# Side-chain choices in a minibinder for a bacterial VRR-NUC domain-containing protein

Target sequence: MSEKEWMAQVLQLADLLGWLCYHTHDSRRSREGFPDLVLAKAGRRTIFAELKTETGATTPAQDRWIATLRAAGDRVFVWRPADLLEVAQTLRE

Starting binder sequence: DVRSVLLNILKSFKKFVEANGIKDKSEIRRLADVLTPEVEKELKKRGLGGYIELFKQLLEIVVEDM

Modelled complex:
């Protein structure tokens, strides 16, 4: 499954469960390594998510963003297609 | 992709429930129980029986959110 197809499924699932989603349009115009998605729902903690193919690796810039956001108290995930049910469960919590 | 089809089925179910003003959780659950064997039958017919448990778990999550 391509990252584009995986993104489409995550956006579809988030919409189904009532989350607003923002995703970067062009990675060349955003800070290197910033997570692909920001998800928000009233009454819930904001989620940052990096999307990967099943075999894709995070970059050092992505790792720095993930670690920094987590240290700041934010929820940050790396989601792969095999995680679909875990993603759904996270969006319900 | 089969997963995208399943997500579309769940979206349609949610839209149907909302359009008919159904808010009682037990009634929503009953409707989900009517939907499930229809989707199971179609998945089995297509040789996609491995997706039945995924569908059931996603439907459970959606129903709980409603």

The site on the VRR-NUC protein was largely helical. Target Leu13, Leu16, Leu17, Leu84, Leu85 and Ala88 formed a nonpolar surface, bordered by Gln9, Gln12, Asp15, Lys41 and Arg92. The 66-residue binder laid helix 1 along target Gln9, Gln12 and Leu16, and helix 3 across target Leu17, Leu85 and Ala88. Every structure and binding outcome described here was predicted by computation, not measured.

Each design was made from, and compared with, the best design so far, called the template. All substitutions were in the binder.

## The surface around target Leu16

The first design combined L10Q+E64S. Binder Leu10 had rested against target Leu16, while Glu64 in helix 3 only grazed target Arg92. The modelled interface deteriorated sharply, and no reliable binding arrangement emerged. A polar amide may have suited the leucine surface poorly, although the two substitutions could not be separated.

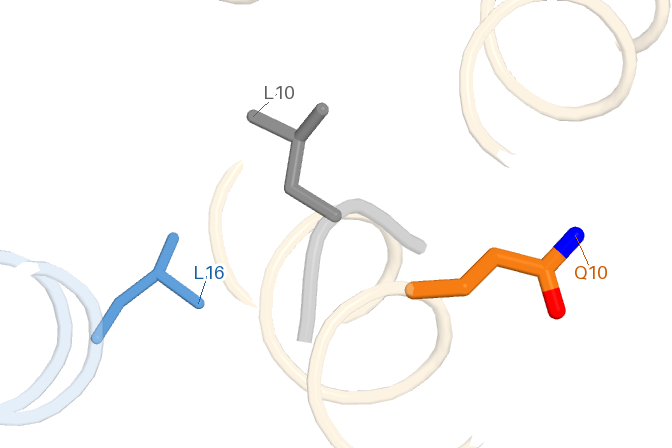
L10Q beside target Leu16, with the old side chain in gray, the new one in orange and target residues in blue, as in all the close-ups. Only one of the repeated predictions is pictured each time, with dashes for its possible hydrogen bonds; the discussion ignores those that don't recur across predictions.

L7F+K14L changed two residues of helix 1. Binder Leu7 had lain against target Gln9 and Gln12, and Lys14 had both touched target Leu16 and hydrogen-bonded to its backbone. This design was expected to be a far weaker binder, and its position on the target was uncertain. The rigid ring may have crowded position 7, and leucine could not supply the lysine's hydrogen bond; either might have mattered.

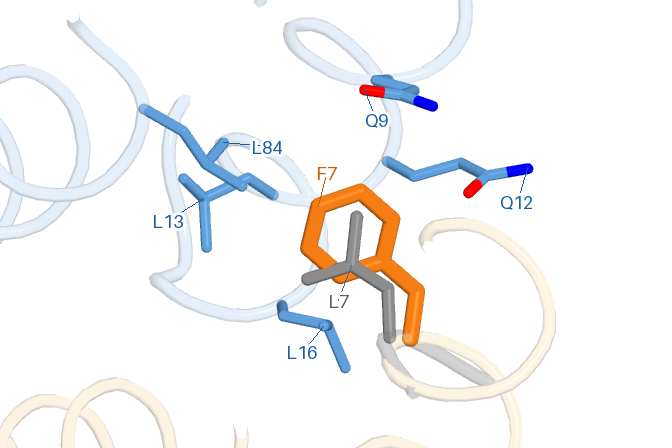
L7F among target Gln9, Gln12, Leu13, Leu16 and Leu84.

L7N+V62Y replaced Leu7 again, together with Val62, a helix 3 residue in contact with target Leu16. The result was a much poorer predicted binder with no dependable docking geometry. Asparagine offered less nonpolar surface than leucine, and tyrosine needed far more room than valine, so both were plausible causes. The starting design remained the template.

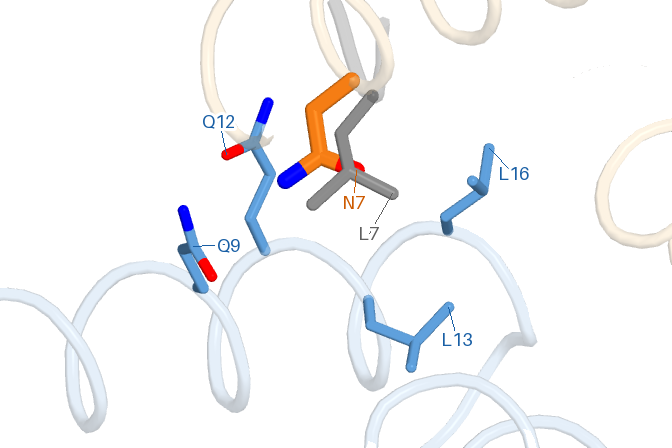
L7N, laid onto the template's pose, near target Gln9, Gln12, Leu13 and Leu16.

## Helix 1 from target Gln9 to Leu16

S4T added a methyl group to binder Ser4, which had hydrogen-bonded to target Gln9. The modelled interface improved, and this design became the template. Thr4 made the same hydrogen bond, so the contacts did not explain the gain. Its branched side chain may have held the hydroxyl more firmly in place.

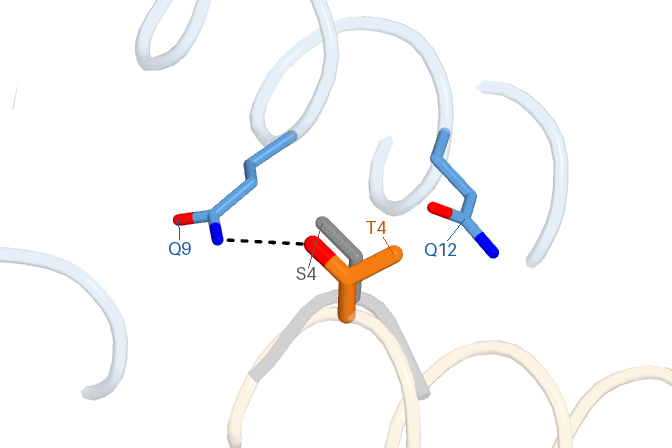
S4T next to target Gln9 and Gln12.

L10F put an aromatic ring where binder Leu10 met target Leu16. Predicted binding was about the same, and the substitution was not kept. Phe10 still touched Leu16. Binder Leu7 gained contact with that residue and Leu58 with target Leu85, while Lys14 and Val62 lost their packing against Leu16. The larger side chain apparently redistributed the packing without strengthening it.

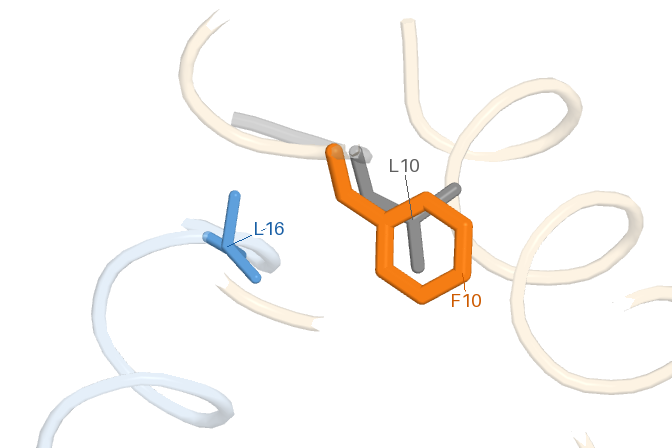
L10F against target Leu16.

N8A removed the amide through which binder Asn8 hydrogen-bonded to target Gln12. The design was a comparable predicted binder and was set aside. Ala8 made no lasting contact with the target, but binder Lys11 formed a salt bridge with target Asp15, which may have offset the loss.

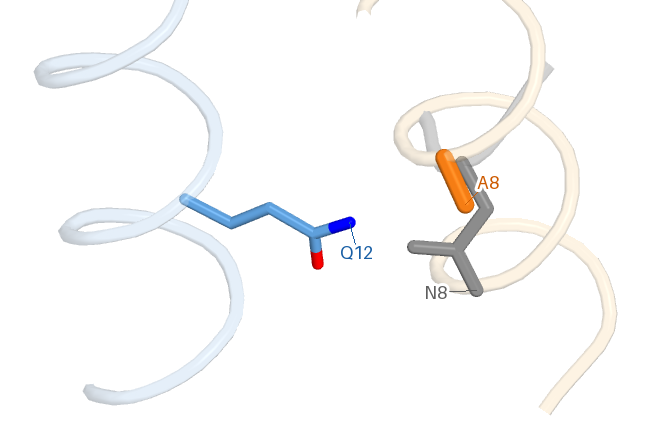
N8A opposite target Gln12.

N8K exchanged the same hydrogen-bonding asparagine for a long, positively charged residue. The modelled interface neither improved nor deteriorated, so Asn8 stayed. Lys8 found no stable partner, the bridge from binder Lys11 to target Asp15 appeared again, and binder Leu7 lost contact with target Gln12. The two results suggested that the hydrogen bond at position 8 was dispensable.

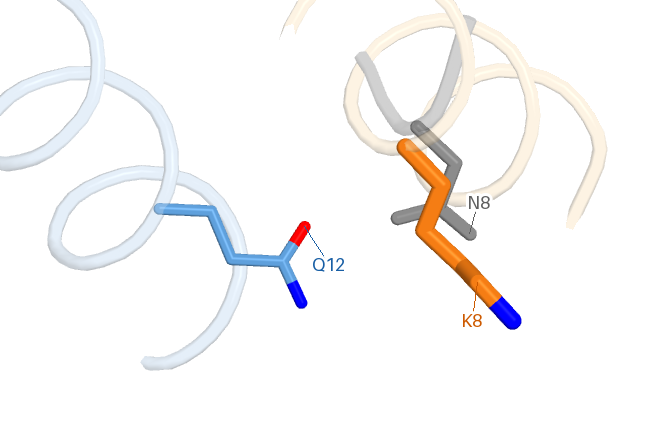
N8K opposite target Gln12.

K11F replaced binder Lys11, which had only brushed target Leu16. The design was expected to bind about as well as the template and was not adopted. Phe11 did settle against Leu16, but extra nonpolar contact at this probably exposed position seemed to be worth little.

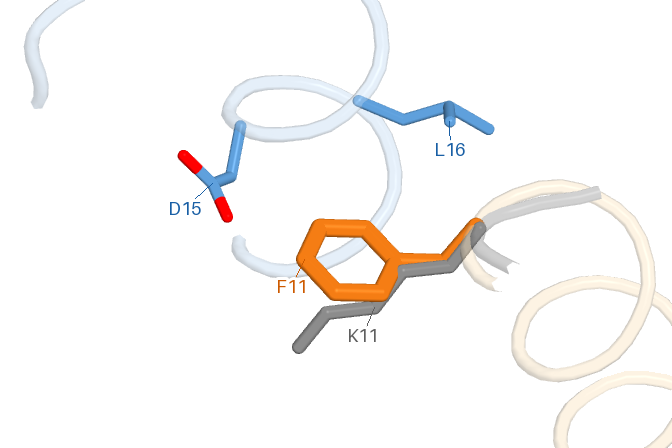
K11F near target Asp15 and Leu16.

## The end of helix 3, near target Arg92 and Lys41

E64D shortened binder Glu64, which in the current template formed a salt bridge with target Arg92. Predicted binding was essentially unchanged, and glutamate was retained. Asp64 preserved the bridge, indicating that either acid could reach the arginine, while binder Lys14 lost its packing on target Leu16.

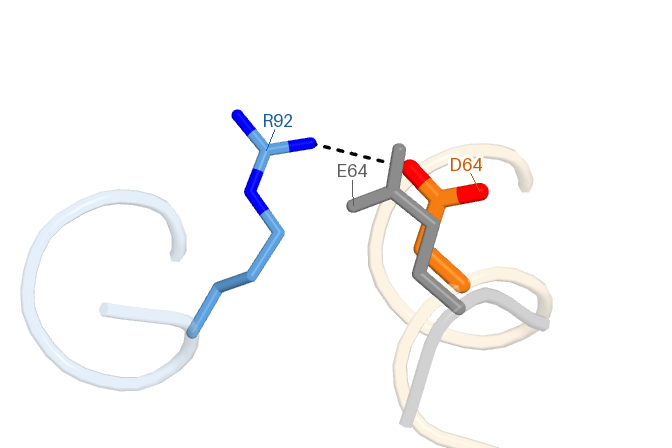
E64D facing target Arg92.

L10Y+D65Y introduced two tyrosines. Binder Leu10 had contacted target Leu16, and Asp65 had lain against target Leu17 while pairing with Lys41. The design was a far poorer predicted binder, could not be placed with confidence, and was discarded. Because phenylalanine had been tolerated at position 10, a ring there was unlikely to be the whole explanation. The added hydroxyl, the extra bulk at position 65 or the loss of that position's negative charge could each have contributed.

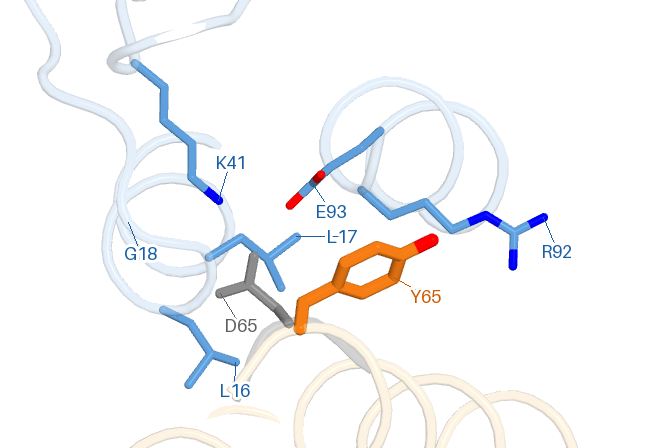
D65Y, laid onto the template's pose, near target Leu16, Leu17, Lys41 and Arg92.

## Helix 1 beside target Gln12

K11Q+E38R paired a substitution at binder Lys11, still in marginal contact with target Leu16, with a charge reversal at Glu38 in helix 2, which had no steady target contact. This design was expected to be a stronger binder, and both substitutions entered the template. Gln11 lay against target Gln12 and hydrogen-bonded to it, as two amides readily can, whereas Arg38 made no steady contact either. The new bond offered the more direct explanation, but an indirect effect of Arg38 could not be excluded.

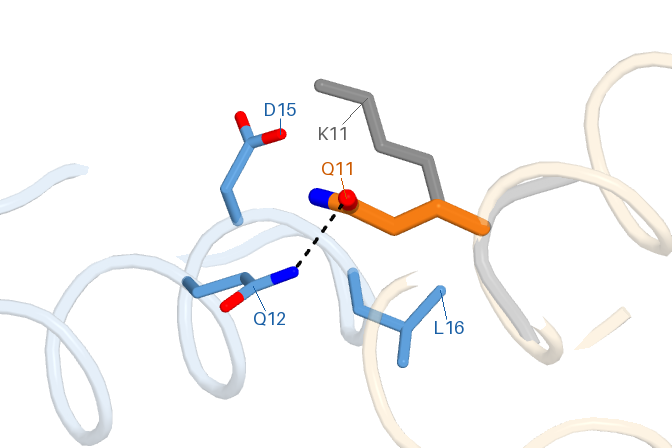
K11Q near target Gln12, Asp15 and Leu16.

L7M placed an unbranched nonpolar chain where binder Leu7 touched target Gln9 and Gln12. The modelled interface held level, and leucine stayed. Met7 kept both contacts and reached target Leu13, but binder Arg3 lost its packing on target Pro81, as did Lys14 on Leu16. Methionine's flexibility and leucine-like size probably let it fit, with gains and losses roughly cancelling.

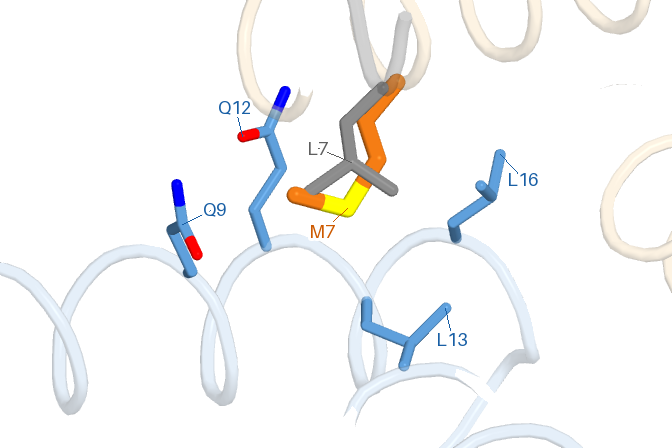
L7M among target Gln9, Gln12, Leu13 and Leu16.

## Helix 3 along target Leu85 and Arg92

Q57E gave a negative charge to binder Gln57, which rested on target Leu85. The design was no better or poorer a predicted binder and was not carried forward. Glu57 still touched Leu85, although binder Glu64 lost its packing against target Arg92. The contact at position 57 probably relied on the methylene groups common to both residues.

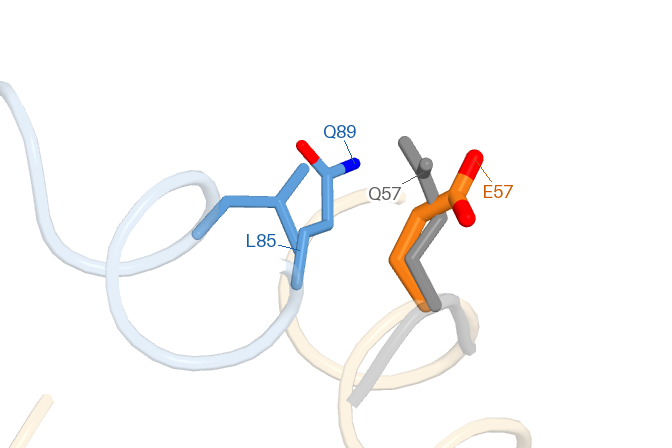
Q57E beside target Leu85 and Gln89.

E64G removed the side chain of binder Glu64, which had both packed and paired with target Arg92. Expected binding stayed about level, and the template was unchanged. Gly64 had no persistent target contact, and binder Val62 lost touch with target Leu16. The salt bridge thus appeared to add little, as is common for exposed ion pairs. In hindsight, this made L10Q the likelier cause of the L10Q+E64S result, though the templates differed.

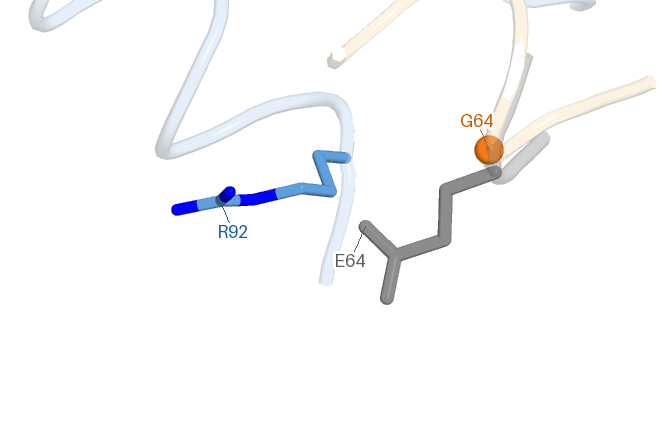
E64G opposite target Arg92.

L10M+L58Y altered binder Leu10, on target Leu16, and Leu58, which lightly touched target Leu85 and Ala88. The modelled interface deteriorated severely, leaving no trustworthy pose, and neither substitution was kept. Methionine is a mild replacement at a position that had accepted phenylalanine, so suspicion fell more on tyrosine, whose bulk and hydroxyl may have been hard to accommodate at 58. Neither was tested alone.

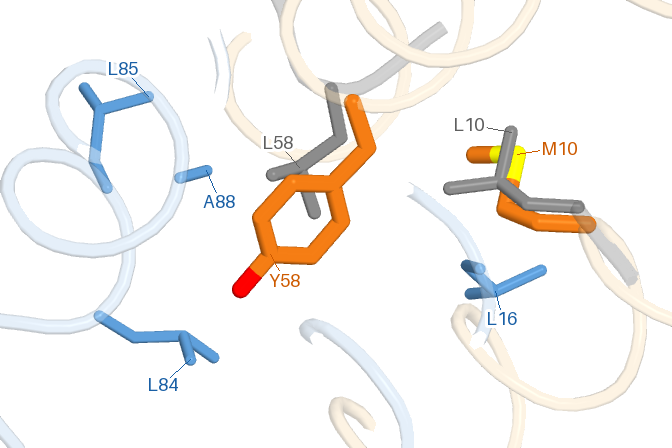
L10M+L58Y near target Leu16, Leu84, Leu85 and Ala88.

## The edges of the helix 1 contact

R3Q shortened and neutralized binder Arg3. The arginine had touched target Gln9, Pro81 and Leu84, with hydrogen bonds to Gln9 and the backbone of Pro81. The design was a better predicted binder and became the template. Gln3 kept the bond to Gln9 and the contact with Leu84 but gave up Pro81. Binder Leu7 now reached target Leu13 and Leu54 reached Leu85, while Leu10 and Val62 lost their packing on Leu16. The smaller residue may have let the helices settle more favorably on the nonpolar surface.

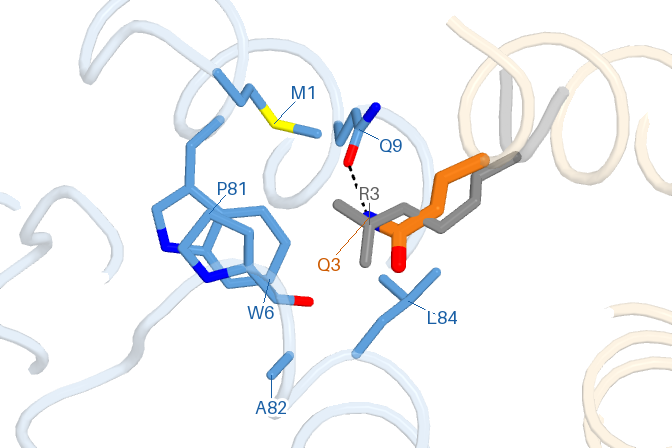
R3Q near target Met1, Trp6, Gln9, Pro81 and Leu84.

D1S changed the binder's N-terminal Asp1, a loop residue hydrogen-bonded to target Gln9. Predicted binding hardly moved, and aspartate was retained. Ser1 also bonded to Gln9, suggesting that this contact did not need a charge.

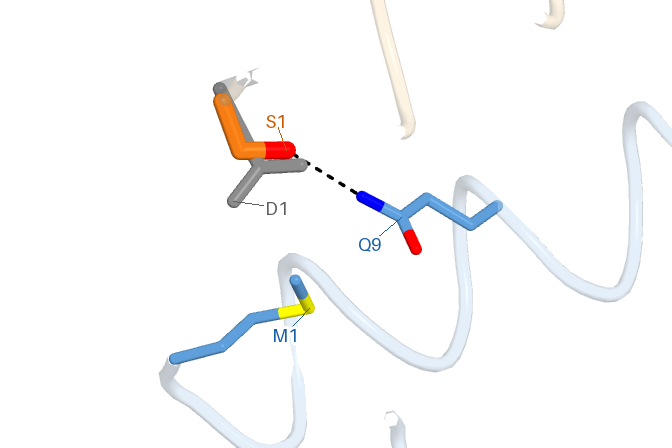
D1S beside target Met1 and Gln9.

K14H replaced binder Lys14, which touched target Leu16 and hydrogen-bonded to its backbone. The design was expected to be an equivalent binder and was not adopted. His14 kept the packing but not the bond; binder Val62 regained contact with Leu16 and Gln11 lost it. The backbone bond therefore seemed inessential, making its loss alone a less likely explanation for the L7F+K14L result.

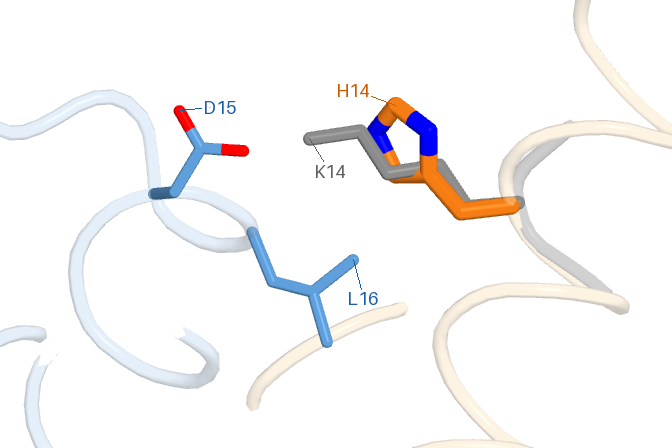
K14H near target Asp15 and Leu16.

## The assembled interface

The best design carried R3Q+S4T+K11Q+E38R. It was expected to be a far stronger binder than the starting design, and its interface was modelled with confidence. In this structure, binder Gln11 lay against target Leu16, and its earlier hydrogen bond to Gln12 was no longer evident.

Final binder sequence: DVQTVLLNILQSFKKFVEANGIKDKSEIRRLADVLTPRVEKELKKRGLGGYIELFKQLLEIVVEDM

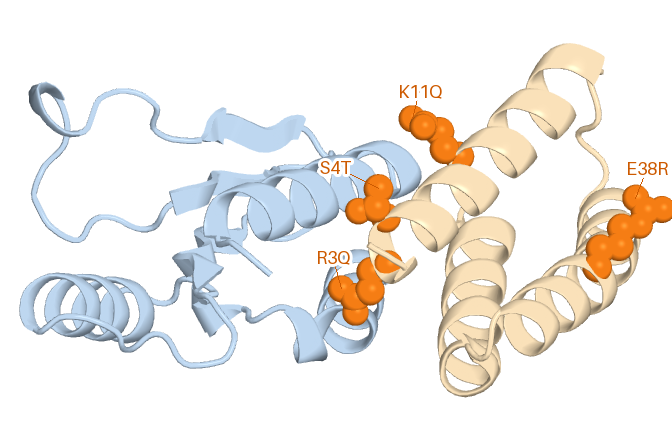
The whole final complex, with the target in pale blue, the binder in pale orange and the side chains that differ from the start as orange spheres.

## What the target asks of a binder

The predictions favored small or medium polar side chains around target Gln9: glutamine over arginine at binder position 3, threonine over serine at 4, and either aspartate or serine at 1. Glutamine at 11 was favored in combination with arginine at 38.

Across the nonpolar surface, the models favored keeping aliphatic residues. Leucine or methionine at binder position 7 covered target Gln9, Gln12 and Leu13, and leucine or phenylalanine served at 10. Binder Leu54 and Leu58 met target Leu85, while Ile61, which was never varied, spanned target Leu17, Ala88, Gln89 and Arg92. Binder Asp65 paired with target Lys41 and was best left in place on this evidence. Positions 8, 14, 57 and 64 tolerated the single substitutions tried, without predicted gain.

The predictions argued for caution with tyrosine at 10, 58, 62 or 65, polar amides at 7 or 10, and phenylalanine at 7. Each appeared only in a double substitution, so its individual cost remained uncertain. Overall, the models favored modest adjustments to the polar rim over added bulk or polarity in the nonpolar centre.